# Side-chain recognition between a minibinder and RecX

The target, the regulatory protein RecX from Bacteroidota: MKLANWGVEPEKAQTILEHLEDENFLSEKRFAKMYTTSKVNQNKWGKVRIELELMKRNIPEKYISEAINEIDEEKYLKNFNVLVSFKSKESLDLNPLIRKQKIIAFLISKGYEEDYIQQNFHI

The starting design, a 66-residue minibinder: MNLSIMQMDAALIQFREYVSENPNLPKEVIEEVRSIVKEIAEQLGDRADDDMKEDIQAIHELLEAQ

Modelled complex:
């Protein structure tokens, strides 16, 4: 569901709560998808962190896997590269090896897979 | 309002997205969202994890930036 579907009365935040209380609106499956999309878009999180947070919320693994598998991979890579660029600029005064290690640690903390970092992080 | 933790979590995520996508909300809507989010934060109390707290803070910052 998109917030655009609330556009009939966009000034009414109460409508958001009414949509959430609909019997057919919120399920563990829909929550997993919505949570995943939001954290990719708003926080630029990687799949590992999203999976862990959904597990903490007792979401069944099948819904977590479905949500993770539906992530827009082009967007995911774009977010990854934005974070590399951001952290690289923040660390310009460091020794290049130390800077690389800090960038990798930062990407791990955002939840990116170690294999993904190896494949896509090029000095 | 009588929401489960999952419903409150979902509401915060959707309010954050809504406010982010609508930078020119009427003052009445801004005040309503601020009030609802404050009530959710109070109902969550210590049950709000760091992620939920980050969403709450982001909503307040987005609303103040309008």
């Amino acid at each position: 569901m998109k917030l655009a579907n609330w556009g009939v009365e966009p000034e009414k935040a109460q409508t958001i709560l009414e949509h959430l209380e609909d019997e057919n609106f919120l399920s563990e499956k829909r929550f997993a998808k919505m949570y995943t999309t939001s954290k990719v878009n708003q926080n630029k999180w990687g799949k590992v962190r999203i999976e862990l947070e959904l597990m903490k919320r007792n979401i069944p693994e099948k819904y977590i896997s479905e949500a993770i598998n539906e992530i827009d991979e082009e967007k995911y890579l774009k977010n990854f590269n934005v974070l590399v660029s951001f952290k690289s600029k923040e660390s310009l005064d460091l020794n290049p090896l130390i800077r690389k290690q800090k960038i990798i640690a930062f990407l791990i903390s955002k939840g990116y897979e170690e294999d993904y970092i190896q494949q896509n992080f090029h000095i | 309002m009588n929401l489960s933790i999952m419903q409150m979590d979902a509401a915060l995520i959707q309010f954050r997205e809504y406010v982010s996508e609508n930078p020119n909300l009427p003052k009445e809507v801004i005040e309503e969202v601020r009030s609802i989010v404050k009530e959710i934060a109070e109902q969550l109390g210590d049950r709000a994890d760091d992620d939920m707290k980050e969403d709450i803070q982001a909503i307040h910052e987005l609303l103040e930036a309008q």

## The site

The binder's first helix lay across a largely nonpolar target surface that included Leu26, Phe31, Met34 and Tyr35. Its first and second helices also met the target's Ala13 and Leu17, while acidic binder residues faced the target's Lys39 and Arg57.

All structures and binding changes described here came from computation and were not observed in experiments. Each mutant was compared with the parent sequence, meaning the best design up to that point.

## Nonpolar surfaces and their charged border

The first mutant changed binder isoleucine 36 to valine and aspartate 55 to glutamate, and was predicted to be tolerated, with no clear gain. Val36 still touched the target's Leu17 but no longer reached Ala13, while Glu55 preserved the salt bridge to the target's Lys39. The starting design remained the parent.

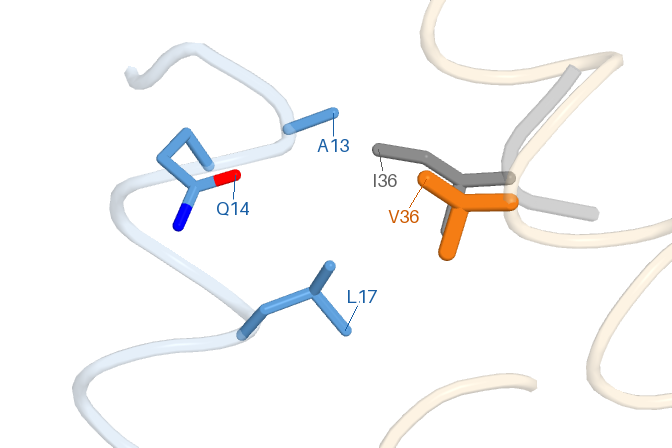
Binder isoleucine 36 to valine near the target's Ala13, Gln14 and Leu17, with the old side chain in gray, the new in orange and target residues in blue. Each close-up shows one of several predicted models, with close polar atoms joined by dashes; the text goes by what most predictions agree on, which may be fewer bonds.

Swapping binder glutamine 7 to proline and serine 20 to proline was predicted to destabilize the complex severely. Gln7 had rested on the target's Leu26, and Ser20 had grazed its Gln42. The mutant could not be placed reliably on the target. Proline lacks a backbone hydrogen-bond donor, so either swap may have disrupted the first helix.

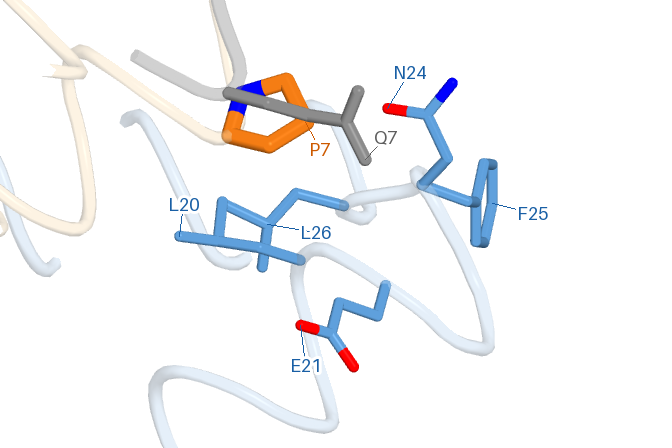
Binder glutamine 7 to proline, with the target's Leu20, Glu21 and Leu26.

For binder glutamine 7 to isoleucine with aspartate 51 to asparagine, the predicted effect was negative. Asp51 had formed salt bridges with the target's Lys39 and Arg57, hydrogen-bonded to Tyr35 and touched Trp45. Losing its charge was a plausible cause, although the mutant's binding geometry was uncertain and Ile7 could have contributed.

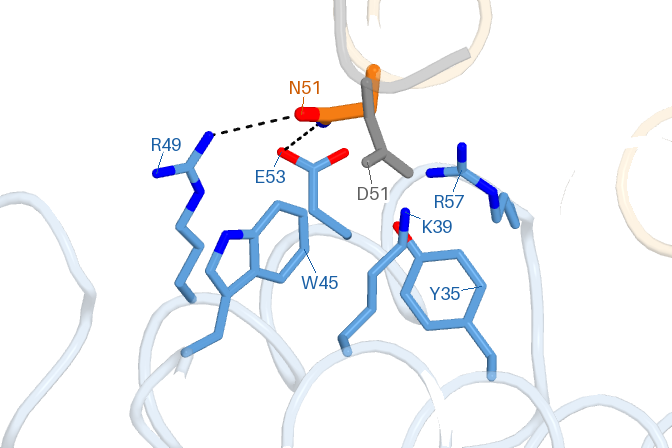
Binder aspartate 51 to asparagine, with the target's Tyr35, Lys39, Trp45 and Arg57.

Binder isoleucine 13 to phenylalanine, together with glutamate 54 to threonine, was predicted to be highly damaging. Ile13 had leaned on the target's Tyr35, and Glu54 had hydrogen-bonded to its Asn43. No dependable arrangement emerged. The ring may have been too bulky, or threonine too short to reach Asn43.

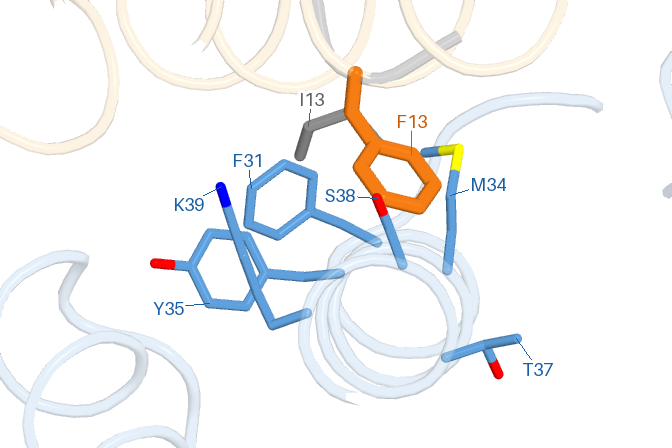
Binder isoleucine 13 to phenylalanine, overlaid on the parent's pose near the target's Phe31, Met34 and Tyr35.

The mutant carrying binder alanine 11 to phenylalanine and aspartate 51 to glutamate was predicted to destabilize the complex, and its placement was unresolved. Ala11 had made only light contact with the target's Leu17 and Leu20, where a ring might not fit. Glutamate kept the charge at position 51, but its extra length may have misaligned the salt bridges.

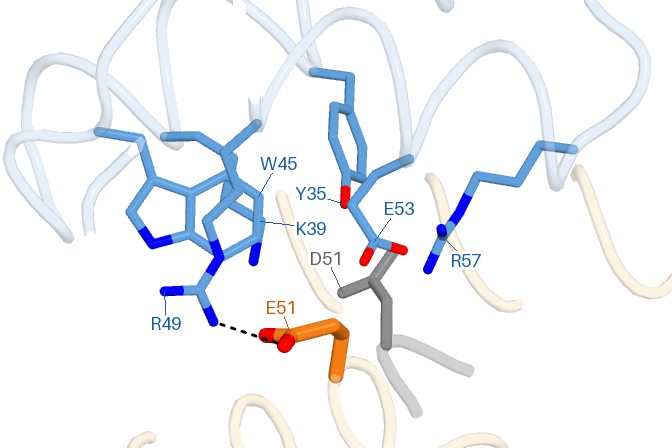
Binder aspartate 51 to glutamate, with the target's Tyr35, Lys39, Trp45 and Arg57.

Changing binder leucine 3 to valine and glutamate 17 to lysine had a strongly negative predicted effect. The binder's Leu3 had touched the target's Glu21, and its Glu17 the target's own Leu3. With no trustworthy model of the new interface, these contacts did not explain so large a loss.

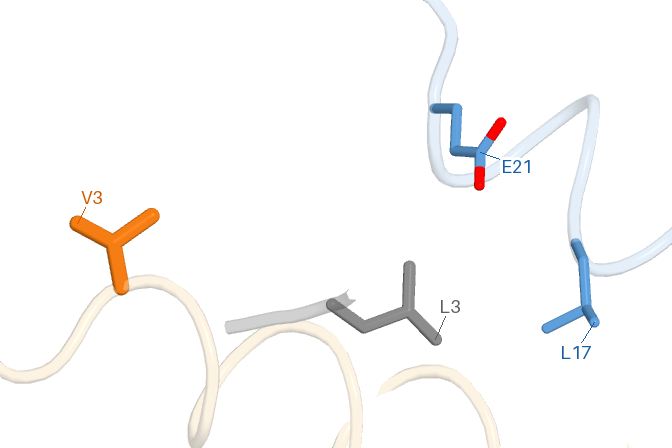
Binder leucine 3 to valine, overlaid on the parent's pose near the target's Leu17 and Glu21.

## Around the target's Leu17 and Met34

Binder glutamine 14 to glutamate, combined with isoleucine 36 to tyrosine, was predicted to stabilize the complex. Tyr36 kept the contacts with the target's Ala13 and Leu17 and added Gln14, suggesting that the ring covered this helix more fully. Binder Glu14 retained the target's Met34 but lost Trp6 and Ile16. Elsewhere, binder Ile13 gained a contact with the target's Met34. Neither swap could be credited alone, and both entered the parent sequence.

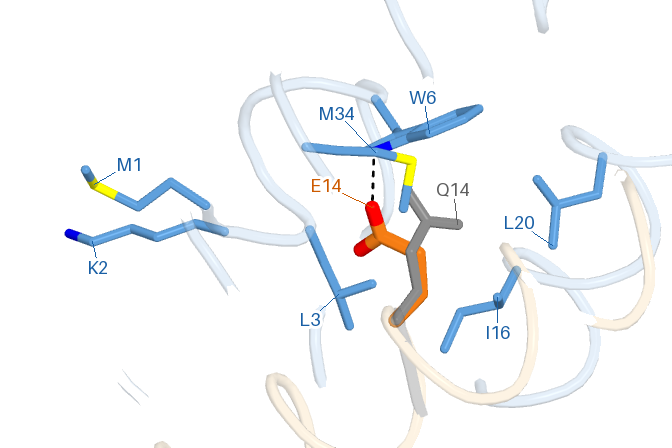
Binder glutamine 14 to glutamate, with the target's Trp6, Ile16 and Met34.

On its own, binder isoleucine 13 to threonine was predicted to be severely damaging, and left no credible bound arrangement. In this parent, Ile13 had nestled against the target's Phe31, Met34 and Tyr35. Threonine is also branched, but smaller and polar, so the position probably depended on a close nonpolar fit.

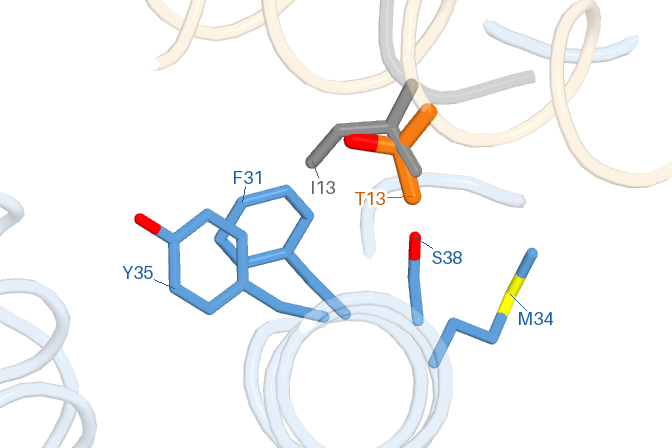
Binder isoleucine 13 to threonine, with the target's Phe31, Met34, Tyr35 and Ser38.

A large destabilization was predicted for binder glutamine 7 to asparagine with isoleucine 13 to phenylalanine. Gln7 had been touching the target's Leu20 and Leu26 and hydrogen-bonding to the Leu20 backbone, which a shorter amide might miss. The new contacts could not be established, but Phe13 had now appeared in two heavily penalized mutants, hinting that nonpolar character alone was insufficient there.

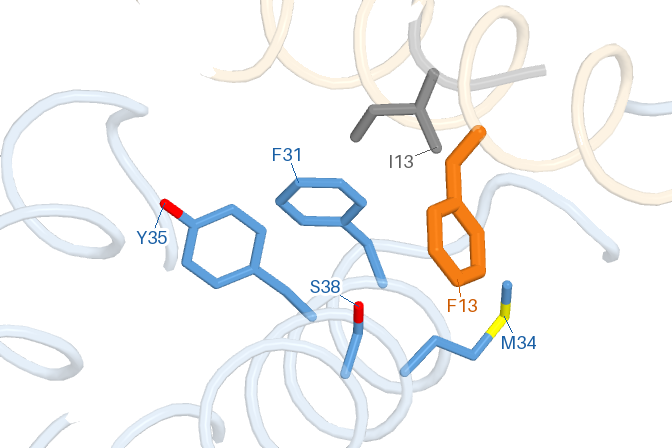
Binder isoleucine 13 to phenylalanine, with the target's Phe31, Met34, Tyr35 and Ser38.

Swapping binder glutamate 14 to valine and phenylalanine 15 to isoleucine was predicted to be roughly neutral. The binder shifted on the target. Val14 exchanged the target's Met34 for Ile16, Leu17 and Leu20, while Ile15 left the Ala13, Ile16 and Leu17 patch for Trp6. One set of nonpolar contacts apparently compensated for another, and the parent was kept.

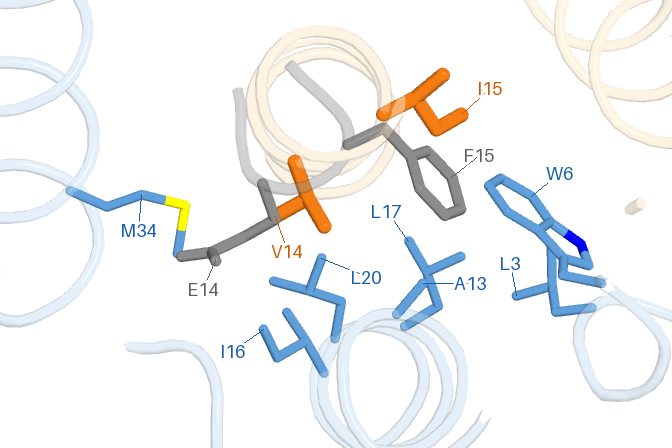
Binder glutamate 14 to valine and phenylalanine 15 to isoleucine, with the target's Trp6, Ile16, Leu17 and Met34.

Binder isoleucine 13 to valine, paired with tyrosine 36 to valine, was predicted to destabilize the complex greatly, with no reliable placement. Both swaps removed bulk, one beside the target's Phe31, Met34 and Tyr35, the other beside its Ala13, Gln14 and Leu17. Because Val36 had been tolerated earlier, suspicion fell more on Val13, though losing the tyrosine may also have mattered.

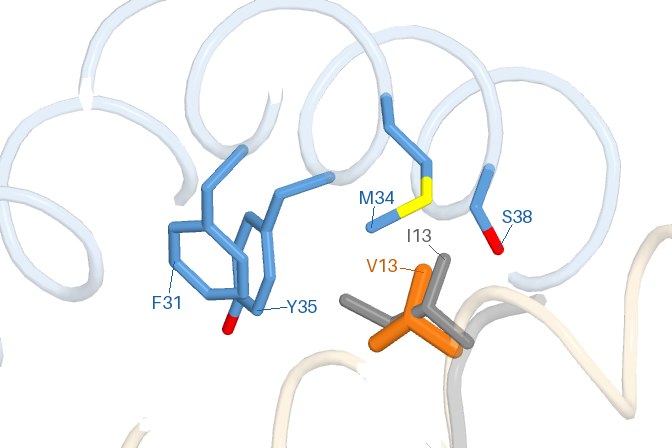
Binder isoleucine 13 to valine, with the target's Phe31, Met34, Tyr35 and Ser38.

## The binder's loops and first helix

The single swap of binder aspartate 49 to tyrosine was predicted to be advantageous. This loop aspartate had formed a salt bridge with the target's Arg57 but also sat near the like-charged Glu53. Tyr49 instead lay against the target's Lys56 and Arg57, whose long side chains suit an aromatic ring. Better packing and relief of repulsion probably outweighed the lost salt bridge. This mutant became the parent.

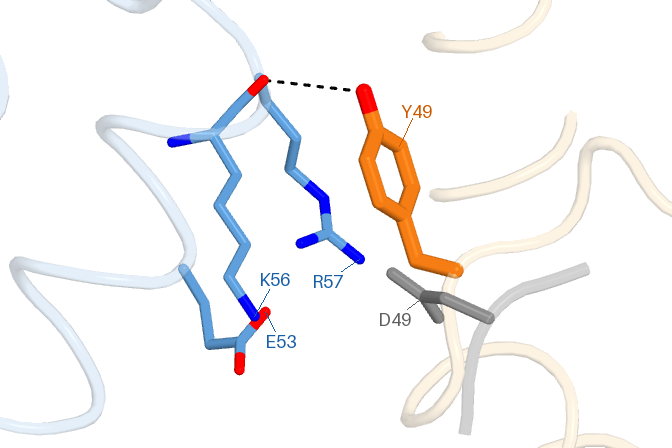
Binder aspartate 49 to tyrosine, with the target's Glu53, Lys56 and Arg57.

The predicted effect of binder glutamate 14 to aspartate with glutamate 17 to valine was negative. In this parent, Glu14 had reached the target's Leu3, Ile16 and Met34, whereas Asp14 kept only Ile16. Glu17 had hydrogen-bonded to the target's Ser38 and touched Gln42, but Val17 merely brushed them. Either loss could have contributed.

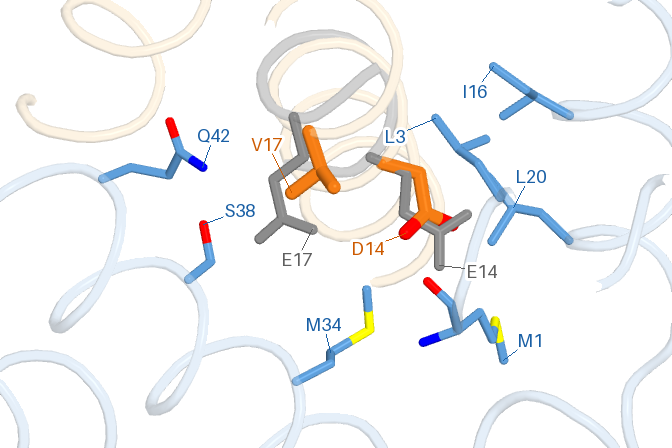
Binder glutamate 14 to aspartate and glutamate 17 to valine, with the target's Ile16, Met34, Ser38 and Gln42.

Binder glutamate 14 to methionine with leucine 25 to phenylalanine was predicted to leave stability about unchanged, and was not adopted. Met14 gave up the target's Met34 but added Trp6, Leu20 and Phe25. Binder position 25 made no persistent target contact in either form. Any gain may have been offset as binder Gln7 and Ala10 lost the target's Leu26 and Met34, respectively.

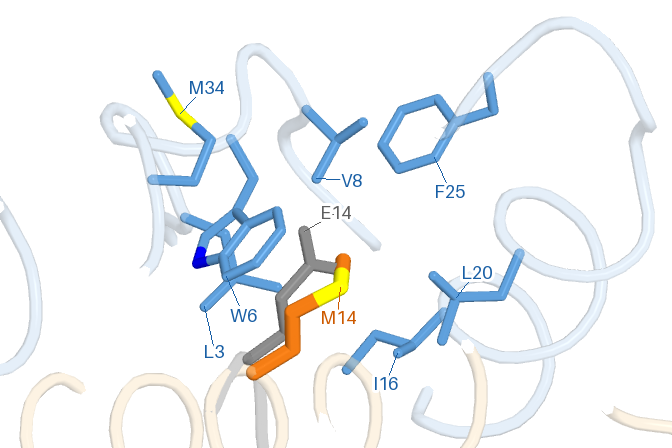
Binder glutamate 14 to methionine, with the target's Leu3, Trp6, Ile16, Leu20 and Phe25.

Changing binder glutamate 14 to tyrosine and tyrosine 49 to histidine was predicted to be tolerated, without displacing the parent. Tyr14 added the target's Trp6 and Leu20 to the existing contacts, and His49 preserved those with Lys56 and Arg57. Binder Glu32 gained hydrogen bonds to the target backbone, while binder Glu17 lost its bond to the target's Ser38. Broader contact at position 14 again came without a net benefit.

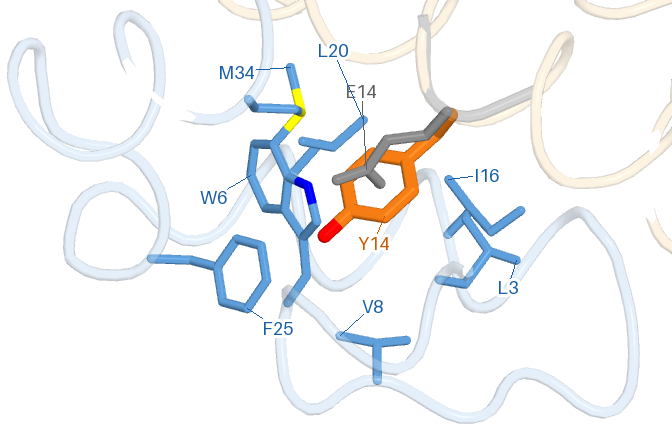
Binder glutamate 14 to tyrosine, with the target's Leu3, Trp6, Ile16, Leu20 and Met34.

Binder phenylalanine 15 to arginine with arginine 16 to valine was predicted to be very damaging, and the binding geometry became uncertain. Phe15 had covered the target's Ala13, Ile16 and Leu17, probably a poor environment for a charge. Val16 removed a positive charge near the target's Lys39, but could not supply the hydrogen bond that Arg16 had made to Asn43.

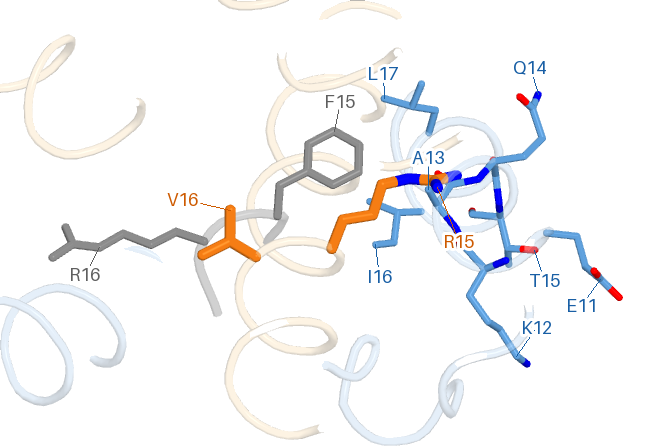
Binder phenylalanine 15 to arginine and arginine 16 to valine, overlaid on the parent's pose near the target's Ala13, Ile16 and Leu17.

For binder aspartate 9 to glutamate with tyrosine 18 to leucine, the predicted effect was positive. Glu9 kept the salt bridge to the target's Arg57 and the contact with Phe31, and its longer chain also lay against Tyr35 and Arg57. Leu18 touched the target's Lys12, where Tyr18 had touched Ile16. Binder Arg16 and Ser20 engaged the target's Gln42, while binder Glu17 lost Ser38 and Gln42. The added reach of Glu9 was a plausible, but not isolated, source of the gain. Both swaps were kept.

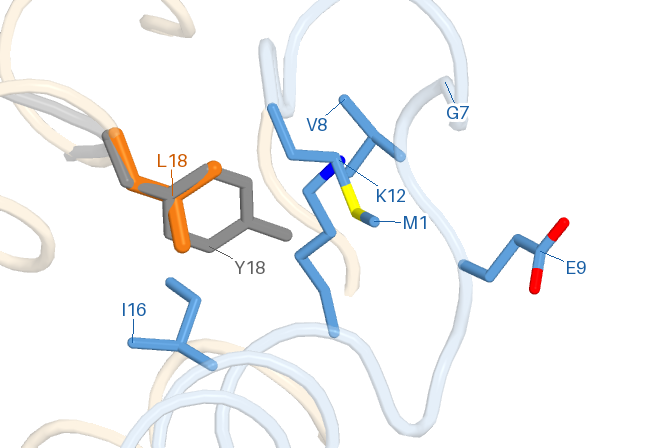
Binder tyrosine 18 to leucine, with the target's Val8, Lys12 and Ile16.

## The assembled interface

The best design overall carried Glu9, Glu14, Leu18, Tyr36 and Tyr49, and was predicted to form a far more stable complex than the starting design, with a confidently modelled interface.

Its sequence: MNLSIMQMEAALIEFRELVSENPNLPKEVIEEVRSYVKEIAEQLGDRAYDDMKEDIQAIHELLEAQ

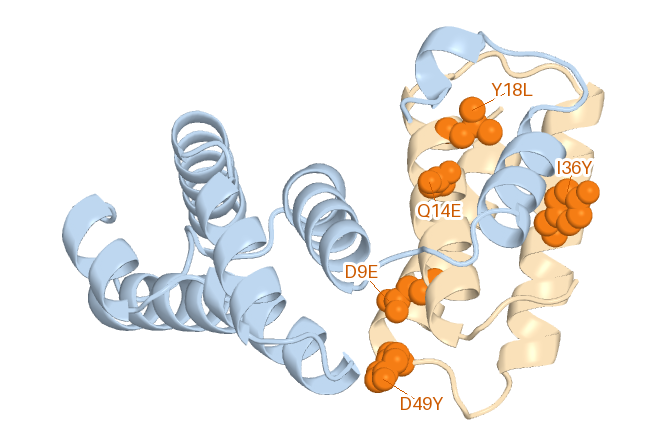
The whole final complex, with the target in pale blue, the binder in pale orange and side chains that differ from the start as orange spheres.

The predictions favored a closely fitted nonpolar center. Binder Met6, Ala10 and Ile13 together covered the target's Leu26, Phe31, Met34 and Tyr35, and every mutant that replaced Ile13 fared much worse. A nonpolar residue at binder position 15 and tyrosine at 36 suited the target's Ala13 and Leu17. Binder position 14 accepted varied side chains, but mutants with larger nonpolar ones there gained nothing overall.

At the border, the predictions favored binder Glu9 and Asp51 facing the target's Arg57, Asp51 and an acidic residue at 55 facing Lys39, and a ring at 49 in place of an acid near Glu53. They also supported keeping binder Gln7 and Arg16 as hydrogen-bond donors. The changes to avoid, mostly inferred from paired swaps, were prolines in the first helix, a charge at position 15, replacement of Glu17, and any change to the size or polarity of Ile13 or to the length or charge of Asp51.